# Reshaping a nanobody against a bacterial Fe-S cluster protector protein

A helical tryptophan, with a second tryptophan one turn away, was the landmark of the site studied here on a bacterial Fe-S cluster protector protein. The binder was a nanobody of 117 residues.

Target sequence: MAEVTCARCEKVGPALDHLPMAGARGTLVRSRICVPCWELWVEESKLLINHHGIEVADPQQRKRLYPIMAEFLKLPEL

Starting nanobody: QVQLAESGGGLVQPGGSLRLSCSASGGLSNAFYAGWYRQAPGKQRELVASIGFNKSGKTNYADSVKGRFTISRDNVEKRVYLEMNNLKPEDTAVYYCNALVNWAEYWGQGTQVTVSS

Predicted structure:
Amino acid sequence: MAEVTCARCEKVGPALDHLPMAGARGTLVRSRICVPCWELWVEESKLLINHHGIEVADPQQRKRLYPIMAEFLKLPEL
Amino acid sequence: QVQLAESGGGLVQPGGSLRLSCSASGGLSNAFYAGWYRQAPGKQRELVASIGFNKSGKTNYADSVKGRFTISRDNVEKRVYLEMNNLKPEDTAVYYCNALVNWAEYWGQGTQVTVSS
């Protein structure tokens, strides 16, 4: 079972066992973020999407979430 | 973990109709969006229709299917539908259900739609 020292919570915790999303951003998250902190972001992102009416299928609107994700997870922006 | 399964494909004459259904184990209610792609022999997979799962529920369609195809969803039944009317031979393809659920992308195995005399 793989572990990670999580960038967000700074604790050693279970690493994600699959890419949580496509591309380089998914690789970064898997390497730096523990499962519980990823789950917190998933829930936060649902709230953001609904509150702001974000159309995630639209790449221009989806990219509005990426800086917020980076800040929430304490990761560098890509 | 989500598993997508398509149904409703088949053989139909030009001008006919089909309704595709995509069921999801584990929760399309948590999807960010879902959609239908298609791939004809020798061609690249192309978007047919997508529907957002936010409050607006915005739909998008390929130009080639506008006015003929309708995407819809049922959050209670965890299903996404593609209603296809006035079908043409060029609509012949394998149709794939696709969804983005909790940032992860999922694909079904595909269902064949054949429009031929």

Every structure and binding outcome below came from a computational prediction, and none was measured. Numbering is sequential along each chain and follows no antibody scheme.

At the start, the nanobody's Trp103, in CDR3, lay against the target's Met21, Trp38, Trp41, Ser45, Arg62, Leu65, Tyr66 and Met69. CDR1 met the target's Lys46, Ile49, Val56, Ala57 and Arg62, while CDR2 reached the target loop from Gly53 to Glu55. A script chose the changes, all in the nanobody, and each mutant was built on the running best and compared with it.

## Val101Ile

Val101Ile, in CDR3, came out level in the prediction and was not kept. Neither side chain made a lasting contact with the target, so the extra carbon apparently had little to act on.

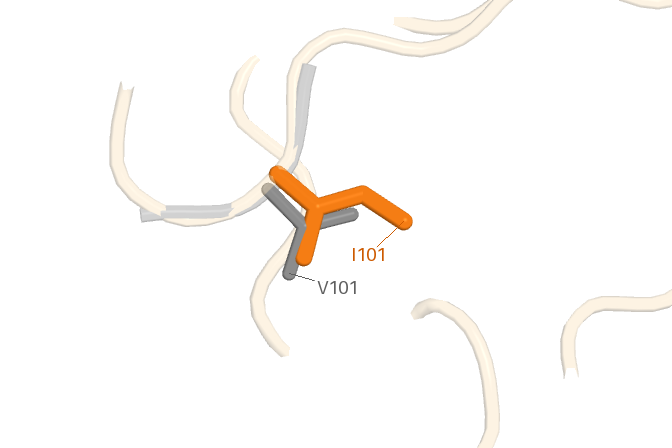
Val101Ile is shown with the old side chain gray and the new one orange; target residues, blue in these close-ups, are too distant to appear. Throughout, dashed lines are the polar contacts of just the one model drawn; the description keeps to bonds found in a majority of the models.

## Phe32Val, Tyr33Glu and Leu100Pro

This mutant was far less likely to bind, by the model. In CDR1, Phe32 had rested on the target's Lys46, Ile49 and Val56, and Tyr33 had covered the target's Val56 and Ala57. Removing both rings while putting proline into CDR3 left no reliable pose, and the blame could not be divided.

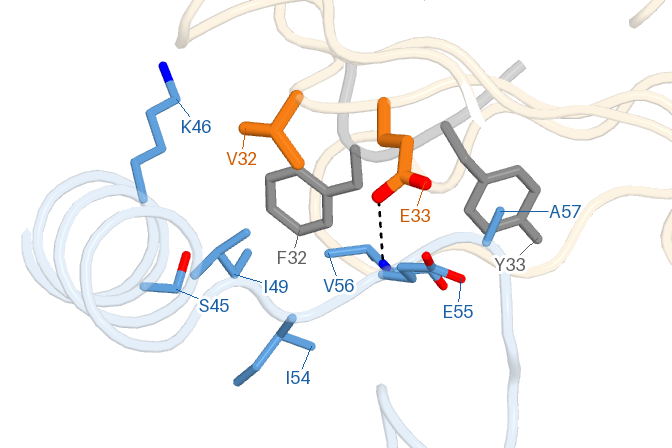
Tyr33Glu and Phe32Val are shown with target residues including Lys46, Ile49, Val56 and Ala57.

## Phe53Tyr and Asn102Tyr

Phe53Tyr with Asn102Tyr was computed to be unfavorable. In CDR3, the new Tyr102 still leaned on the target's Val42 but lacked the asparagine's hydrogen bond to the target's Lys46. In CDR2, position 53 lost a faint contact with the target's Asn50. Neither larger side chain found a new partner.

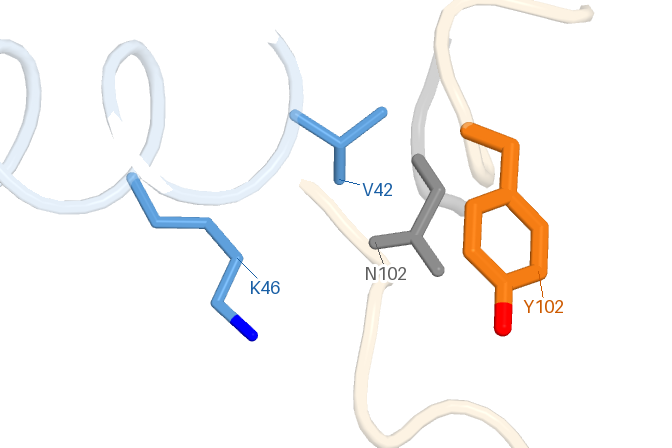
Asn102Tyr is shown beside the target's Val42 and Lys46.

## Ser29Arg, Lys55Gly and Asn102Ala

These three changes came out ahead in the prediction and were carried forward. The new Gly55 in CDR2 made a backbone hydrogen bond to the target's Asn50, which the lysine had only grazed. Ala102 kept the contact with the target's Val42 without bonding to its Lys46, so that bond seemed dispensable. Arg29 in CDR1 brought a like charge near that same lysine, normally a cost.

The nanobody's Asn30 and Phe32 also gained packing on the target's Val42 and Ser45, respectively. A closer fit may have explained the gain, but no change was isolated.

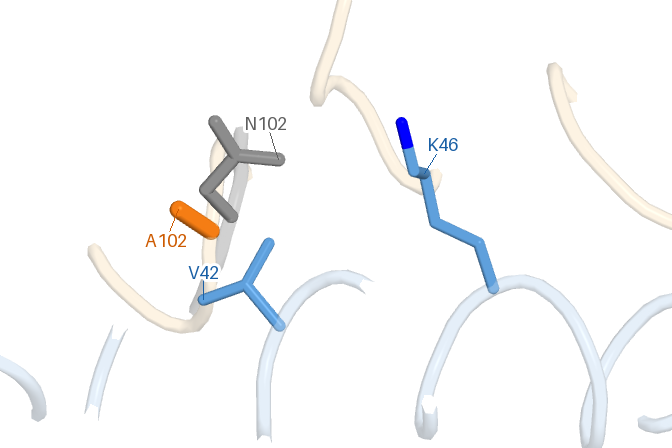
Asn102Ala is shown with the target's Val42 and Lys46.

## Arg29Met and Tyr33Phe

Predicted affinity was about the same with Arg29Met and Tyr33Phe, and the running best stood. Methionine removed the like charge near the target's Lys46. Phenylalanine still covered the target's Val56 and Ala57 but had no hydroxyl for its Arg62, and the nanobody's Gly55 lost its backbone bond. These effects were either small or offsetting.

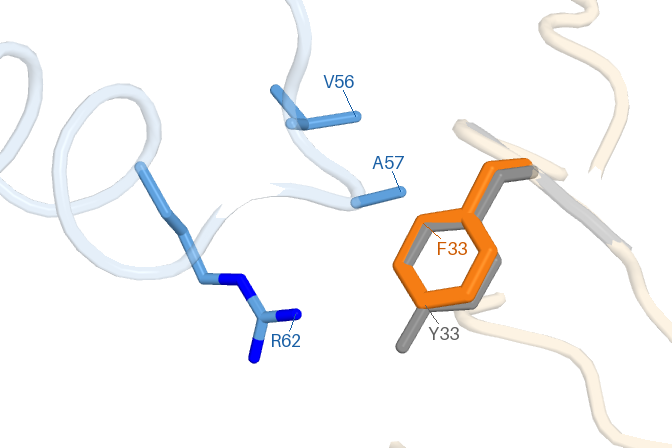
Tyr33Phe is shown with the target's Val56, Ala57 and Arg62.

## Phe32Pro and Asn54Arg

The pairing of Phe32Pro and Asn54Arg was far inferior by the score. Phe32 had spanned the target's Ser45, Ile49 and Val56, and Asn54 had lain against the target's Lys46. Proline restricts the backbone and offers less surface, while arginine could have been repelled by the lysine. With no dependable pose, both explanations remained conjecture.

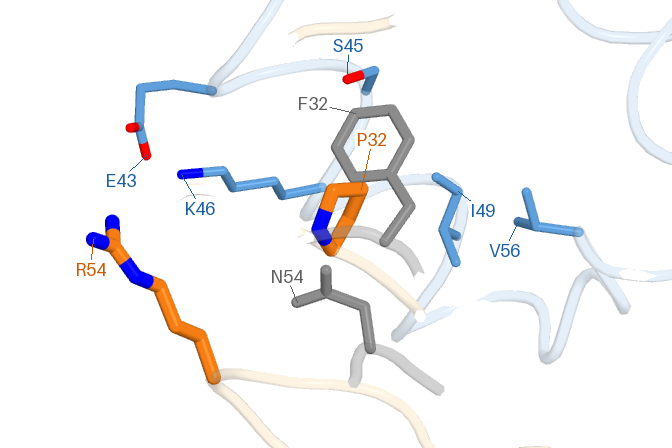
Phe32Pro and Asn54Arg are shown with target residues including Ser45, Lys46, Ile49 and Val56.

## Phe32Pro and Ser56Phe

Combining Phe32Pro with Ser56Phe in CDR2 was computed to be strongly unfavorable. The serine had only brushed the target's Glu55, and the model could not place the mutant with confidence. Two large losses now shared Phe32Pro, which made it the likelier cause, although it was never tested alone.

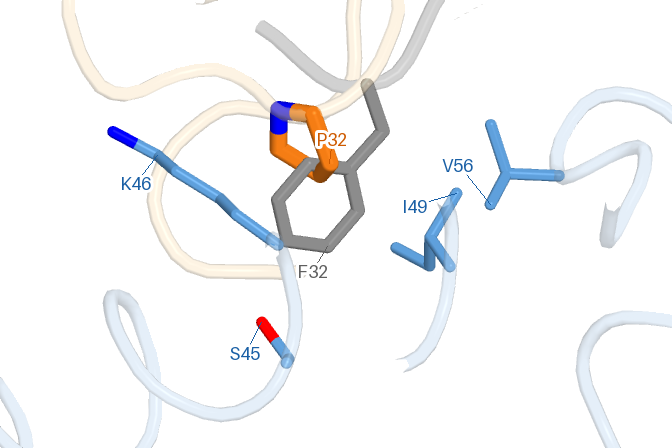
Phe32Pro is shown facing the target's Ser45, Lys46, Ile49 and Val56.

## Gly52Ala and Val101Ile

With Gly52Ala and Val101Ile, predicted affinity was higher, and both changes entered the running best. Neither position held a steady target contact before or after. The nanobody's Asn54 traded packing on the target's Lys46 for a hydrogen bond to the backbone of its Ile54, while Trp103 lost contact with the target's Tyr66.

Val101Ile had been neutral on an earlier background, which hinted that alanine helped by stiffening CDR2. The contacts alone did not settle this.

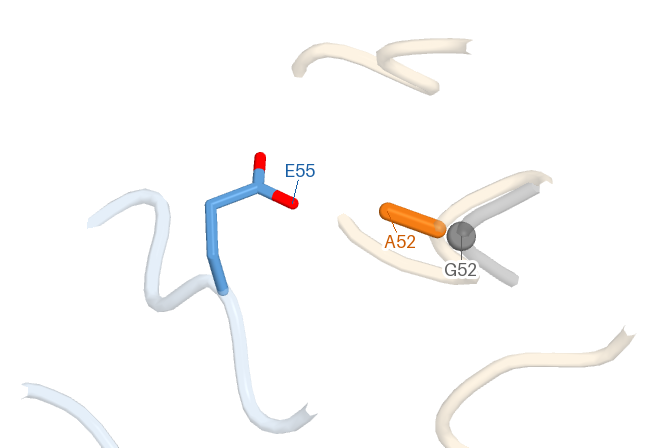
Gly52Ala is shown near the target's Glu55.

## Asn30Asp and Trp103Val

This mutant fell far behind in the prediction. Trp103 had filled a largely hydrophobic pocket and hydrogen-bonded to the target's Ser45, and valine could supply neither the bulk nor the bond. Asn30 had bonded to the target's Lys46, which aspartate might in principle also do. The tryptophan was therefore the stronger suspect, though no reliable pose emerged.

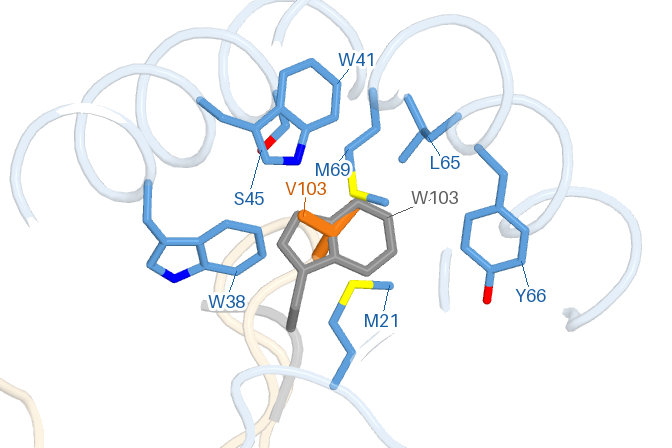
Trp103Val is shown among target residues including Met21, Trp38, Trp41, Ser45 and Leu65.

## Arg29Glu, Tyr33Val and Leu100Tyr

These changes were about equal to the running best by the score and were not kept. Val33 touched only the target's Val56, but Tyr100 in CDR3 took over the old tyrosine's work, covering the target's Val56 and Ala57 and hydrogen-bonding to its Arg62. One loop seemed able to compensate for another.

Glu29 gave up a salt bridge that the arginine had by then formed with the target's Glu43. Several CDR2 contacts also disappeared, while the nanobody's Phe32 gained packing.

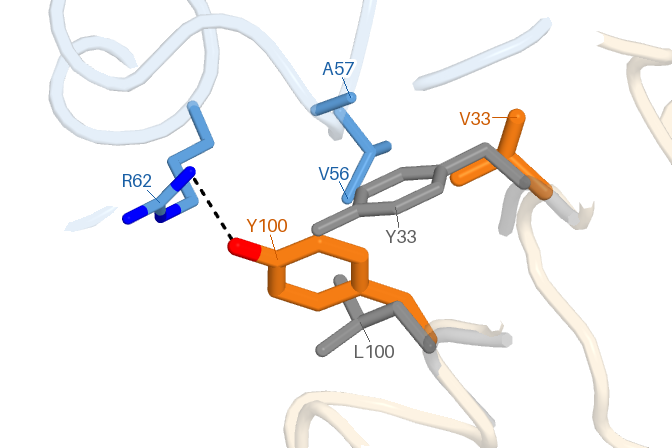
Leu100Tyr and Tyr33Val are shown with the target's Val56, Ala57 and Arg62.

## Gly55Ser, Ala102Met and Trp103Met

By the model, this mutant was much less likely to bind. Met103 reached the target's Trp38, Trp41, Val42 and Ser45, but lost its Met21, Arg62, Leu65 and Met69, along with the hydrogen bond. Ser55 lacked the backbone bond to the target's Asn50, while Met102 gained one to its Trp38. A half-filled pocket was a plausible cause, though not an isolated one.

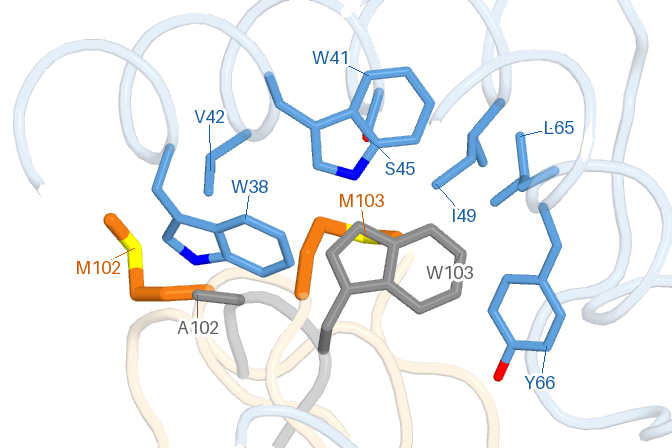
Trp103Met and Ala102Met are shown with target residues including Trp38, Trp41, Val42 and Ser45.

## Phe32Leu, Phe53Val and Leu100Phe

Predicted affinity was much lower after these three changes. Leu32 retained the target's Ile49 and Val56 but no longer reached its Ser45. Val53 lost light contacts with the target's Ile49 and Asn50, and Phe100 settled against its Arg62. Every replacement was hydrophobic, which suggested that shape mattered as well as greasiness.

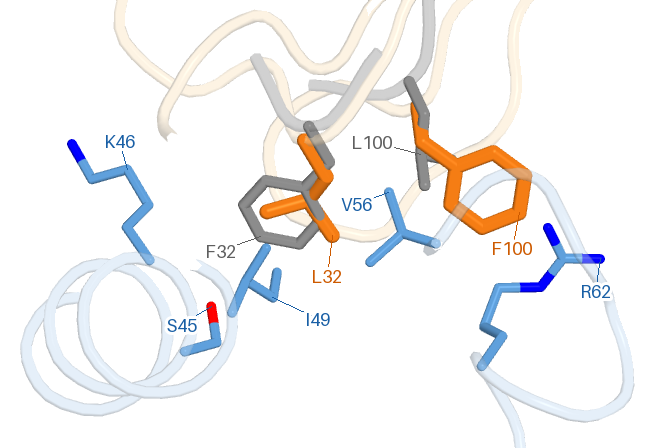
Phe32Leu and Leu100Phe are shown with the target's Ser45, Lys46, Ile49, Val56 and Arg62.

## Asn30Val, Tyr33Arg and Ala104Val

This combination was computed to be highly unfavorable. Valine at position 30 could not reproduce the side-chain hydrogen bond to the target's Lys46, and Arg33 put a positive charge where tyrosine had bonded to the target's Arg62. Ala104 had merely skimmed the target's Pro20. No trustworthy pose was available to test these explanations.

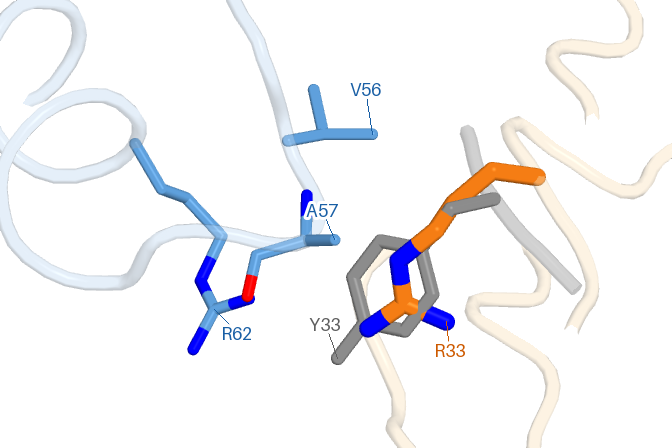
Tyr33Arg is shown with the target's Val56, Ala57 and Arg62.

## Asn30Gln and Trp103Asn

Asn30Gln with Trp103Asn came out far behind in the prediction. Glutamine lengthened the amide that had bonded to the target's Lys46, while asparagine offered a small polar group to a pocket lined with aromatic and aliphatic residues. The pose became uncertain, consistent with a need for the large ring at position 103.

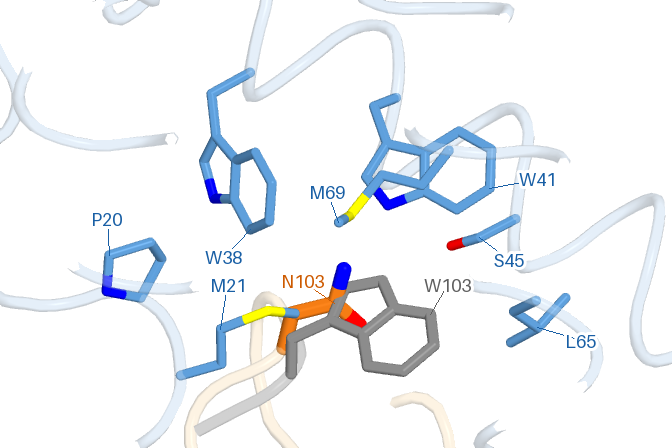
Trp103Asn is shown with target residues including Met21, Trp38, Trp41, Leu65 and Met69.

## Asn54Asp and Ala102Asn

The mutant carrying Asn54Asp and Ala102Asn was greatly inferior by the score. Asn54 had packed on the target's Ile49 and hydrogen-bonded to the backbone of its Ile54, whereas aspartate made only glancing contacts. Its carboxylate cannot donate a hydrogen bond to a backbone carbonyl, which may have mattered. Asn102 still touched the target's Val42, but the nanobody's Arg29 and Asn30 both lost contacts.

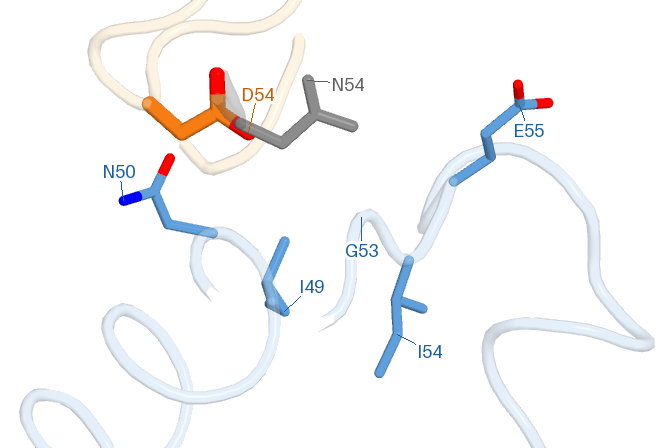
Asn54Asp is shown with the target's Ile49, Asn50, Gly53, Ile54 and Glu55.

## Leu100Met

Leu100Met alone was computed to be favorable and became the running best. Like leucine, methionine only grazed the target's Val56 and Arg62, but the nanobody's Trp103 regained its contact with the target's Tyr66. The flexible, unbranched chain may have let CDR3 seat better, although its own contacts did not explain the gain.

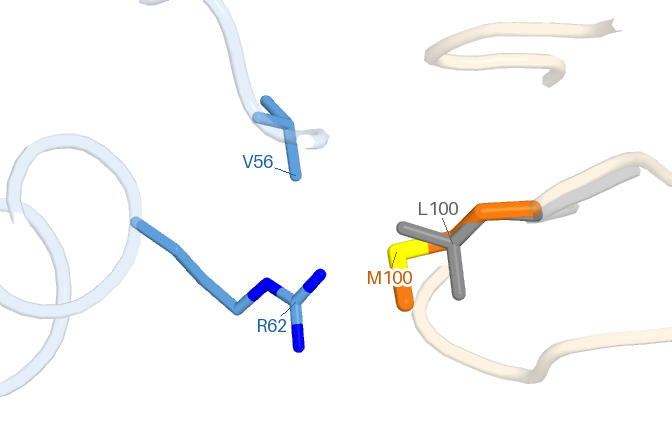
Leu100Met is shown near the target's Val56 and Arg62.

## Phe32Ile

Predicted affinity was far lower with Phe32Ile. Isoleucine kept the target's Ile49 and Val56 but, like leucine, missed its Ser45. The nanobody's Lys58 also lost the target's Glu55, and Trp103 exchanged the target's Tyr66 for Val56. This single change showed that position 32 mattered in the model, probably because a broad, flat ring spanned the patch as shorter side chains could not.

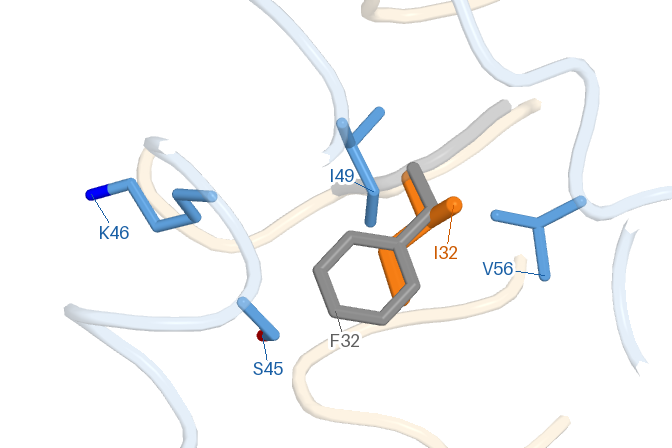
Phe32Ile is shown with the target's Ser45, Lys46, Ile49 and Val56.

## Arg29Tyr, Gly55Glu and Met100Leu

This mutant was less likely to bind, by the model. Tyr29 packed on and hydrogen-bonded to the target's Glu43 and Lys46, replacing the arginine's backbone bond to that lysine. The nanobody's new Glu55 kept the backbone bond to the target's Asn50 and added packing, and Leu100 rested on the target's Val56. However, the nanobody's Asn54 lost its hold on the target's Gly53. That loss, or undoing the helpful methionine, may have outweighed the new contacts.

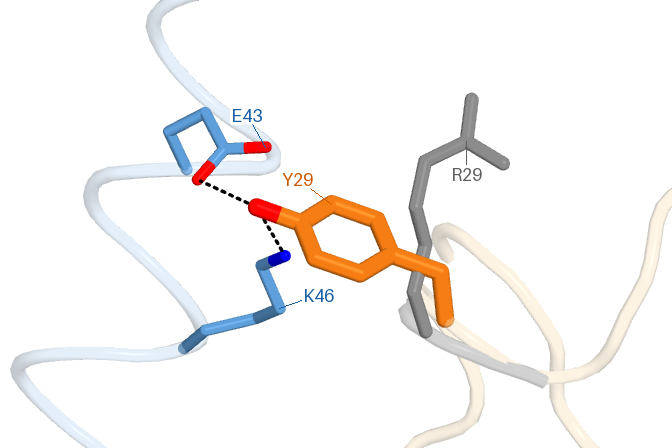
Arg29Tyr is shown with the target's Glu43 and Lys46.

## The overall best design

The Leu100Met mutant was the overall best, far ahead of the start in the prediction and with a confidently modelled interface. It carried Ser29Arg, Gly52Ala, Lys55Gly, Leu100Met, Val101Ile and Asn102Ala.

Final nanobody: QVQLAESGGGLVQPGGSLRLSCSASGGLRNAFYAGWYRQAPGKQRELVASIAFNGSGKTNYADSVKGRFTISRDNVEKRVYLEMNNLKPEDTAVYYCNAMIAWAEYWGQGTQVTVSS

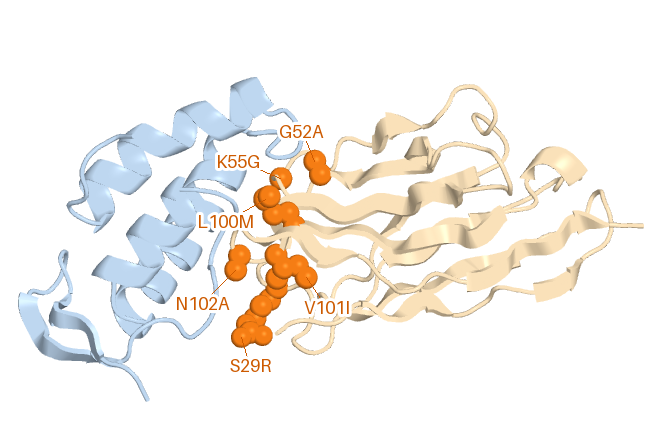
The whole final complex is shown with the target pale blue, the nanobody pale orange and the side chains that differ from the start as orange spheres.

## What this target wanted from a binder

The predictions favored two aromatic anchors. The nanobody's Trp103 filled the pocket around the target's Trp38 and Trp41 and bonded to its Ser45, while Phe32 bridged the target's Ser45, Ile49 and Val56. Every mutant replacing either fared far worse, though only position 32 was changed alone.

Around these anchors, the predictions favored neutral amides: the nanobody's Asn30 toward the target's Lys46, and Asn54 toward the backbone of the target's Gly53 and Ile54. The best design also had small residues at 52, 55 and 102, with Gly55 bonding to the target's Asn50, and Lys58 formed a salt bridge with the target's Glu55. Methionine was preferred to leucine at 100. Positions 29 and 101 appeared tolerant, and 33 accepted phenylalanine, or valine when accompanied by Tyr100.

The changes to avoid, by the model, were smaller side chains at 32 or 103 and, less certainly, charges at 33 or 54 and replacements of Asn30. Added contacts at the rim were not enough to guarantee a better predicted binder.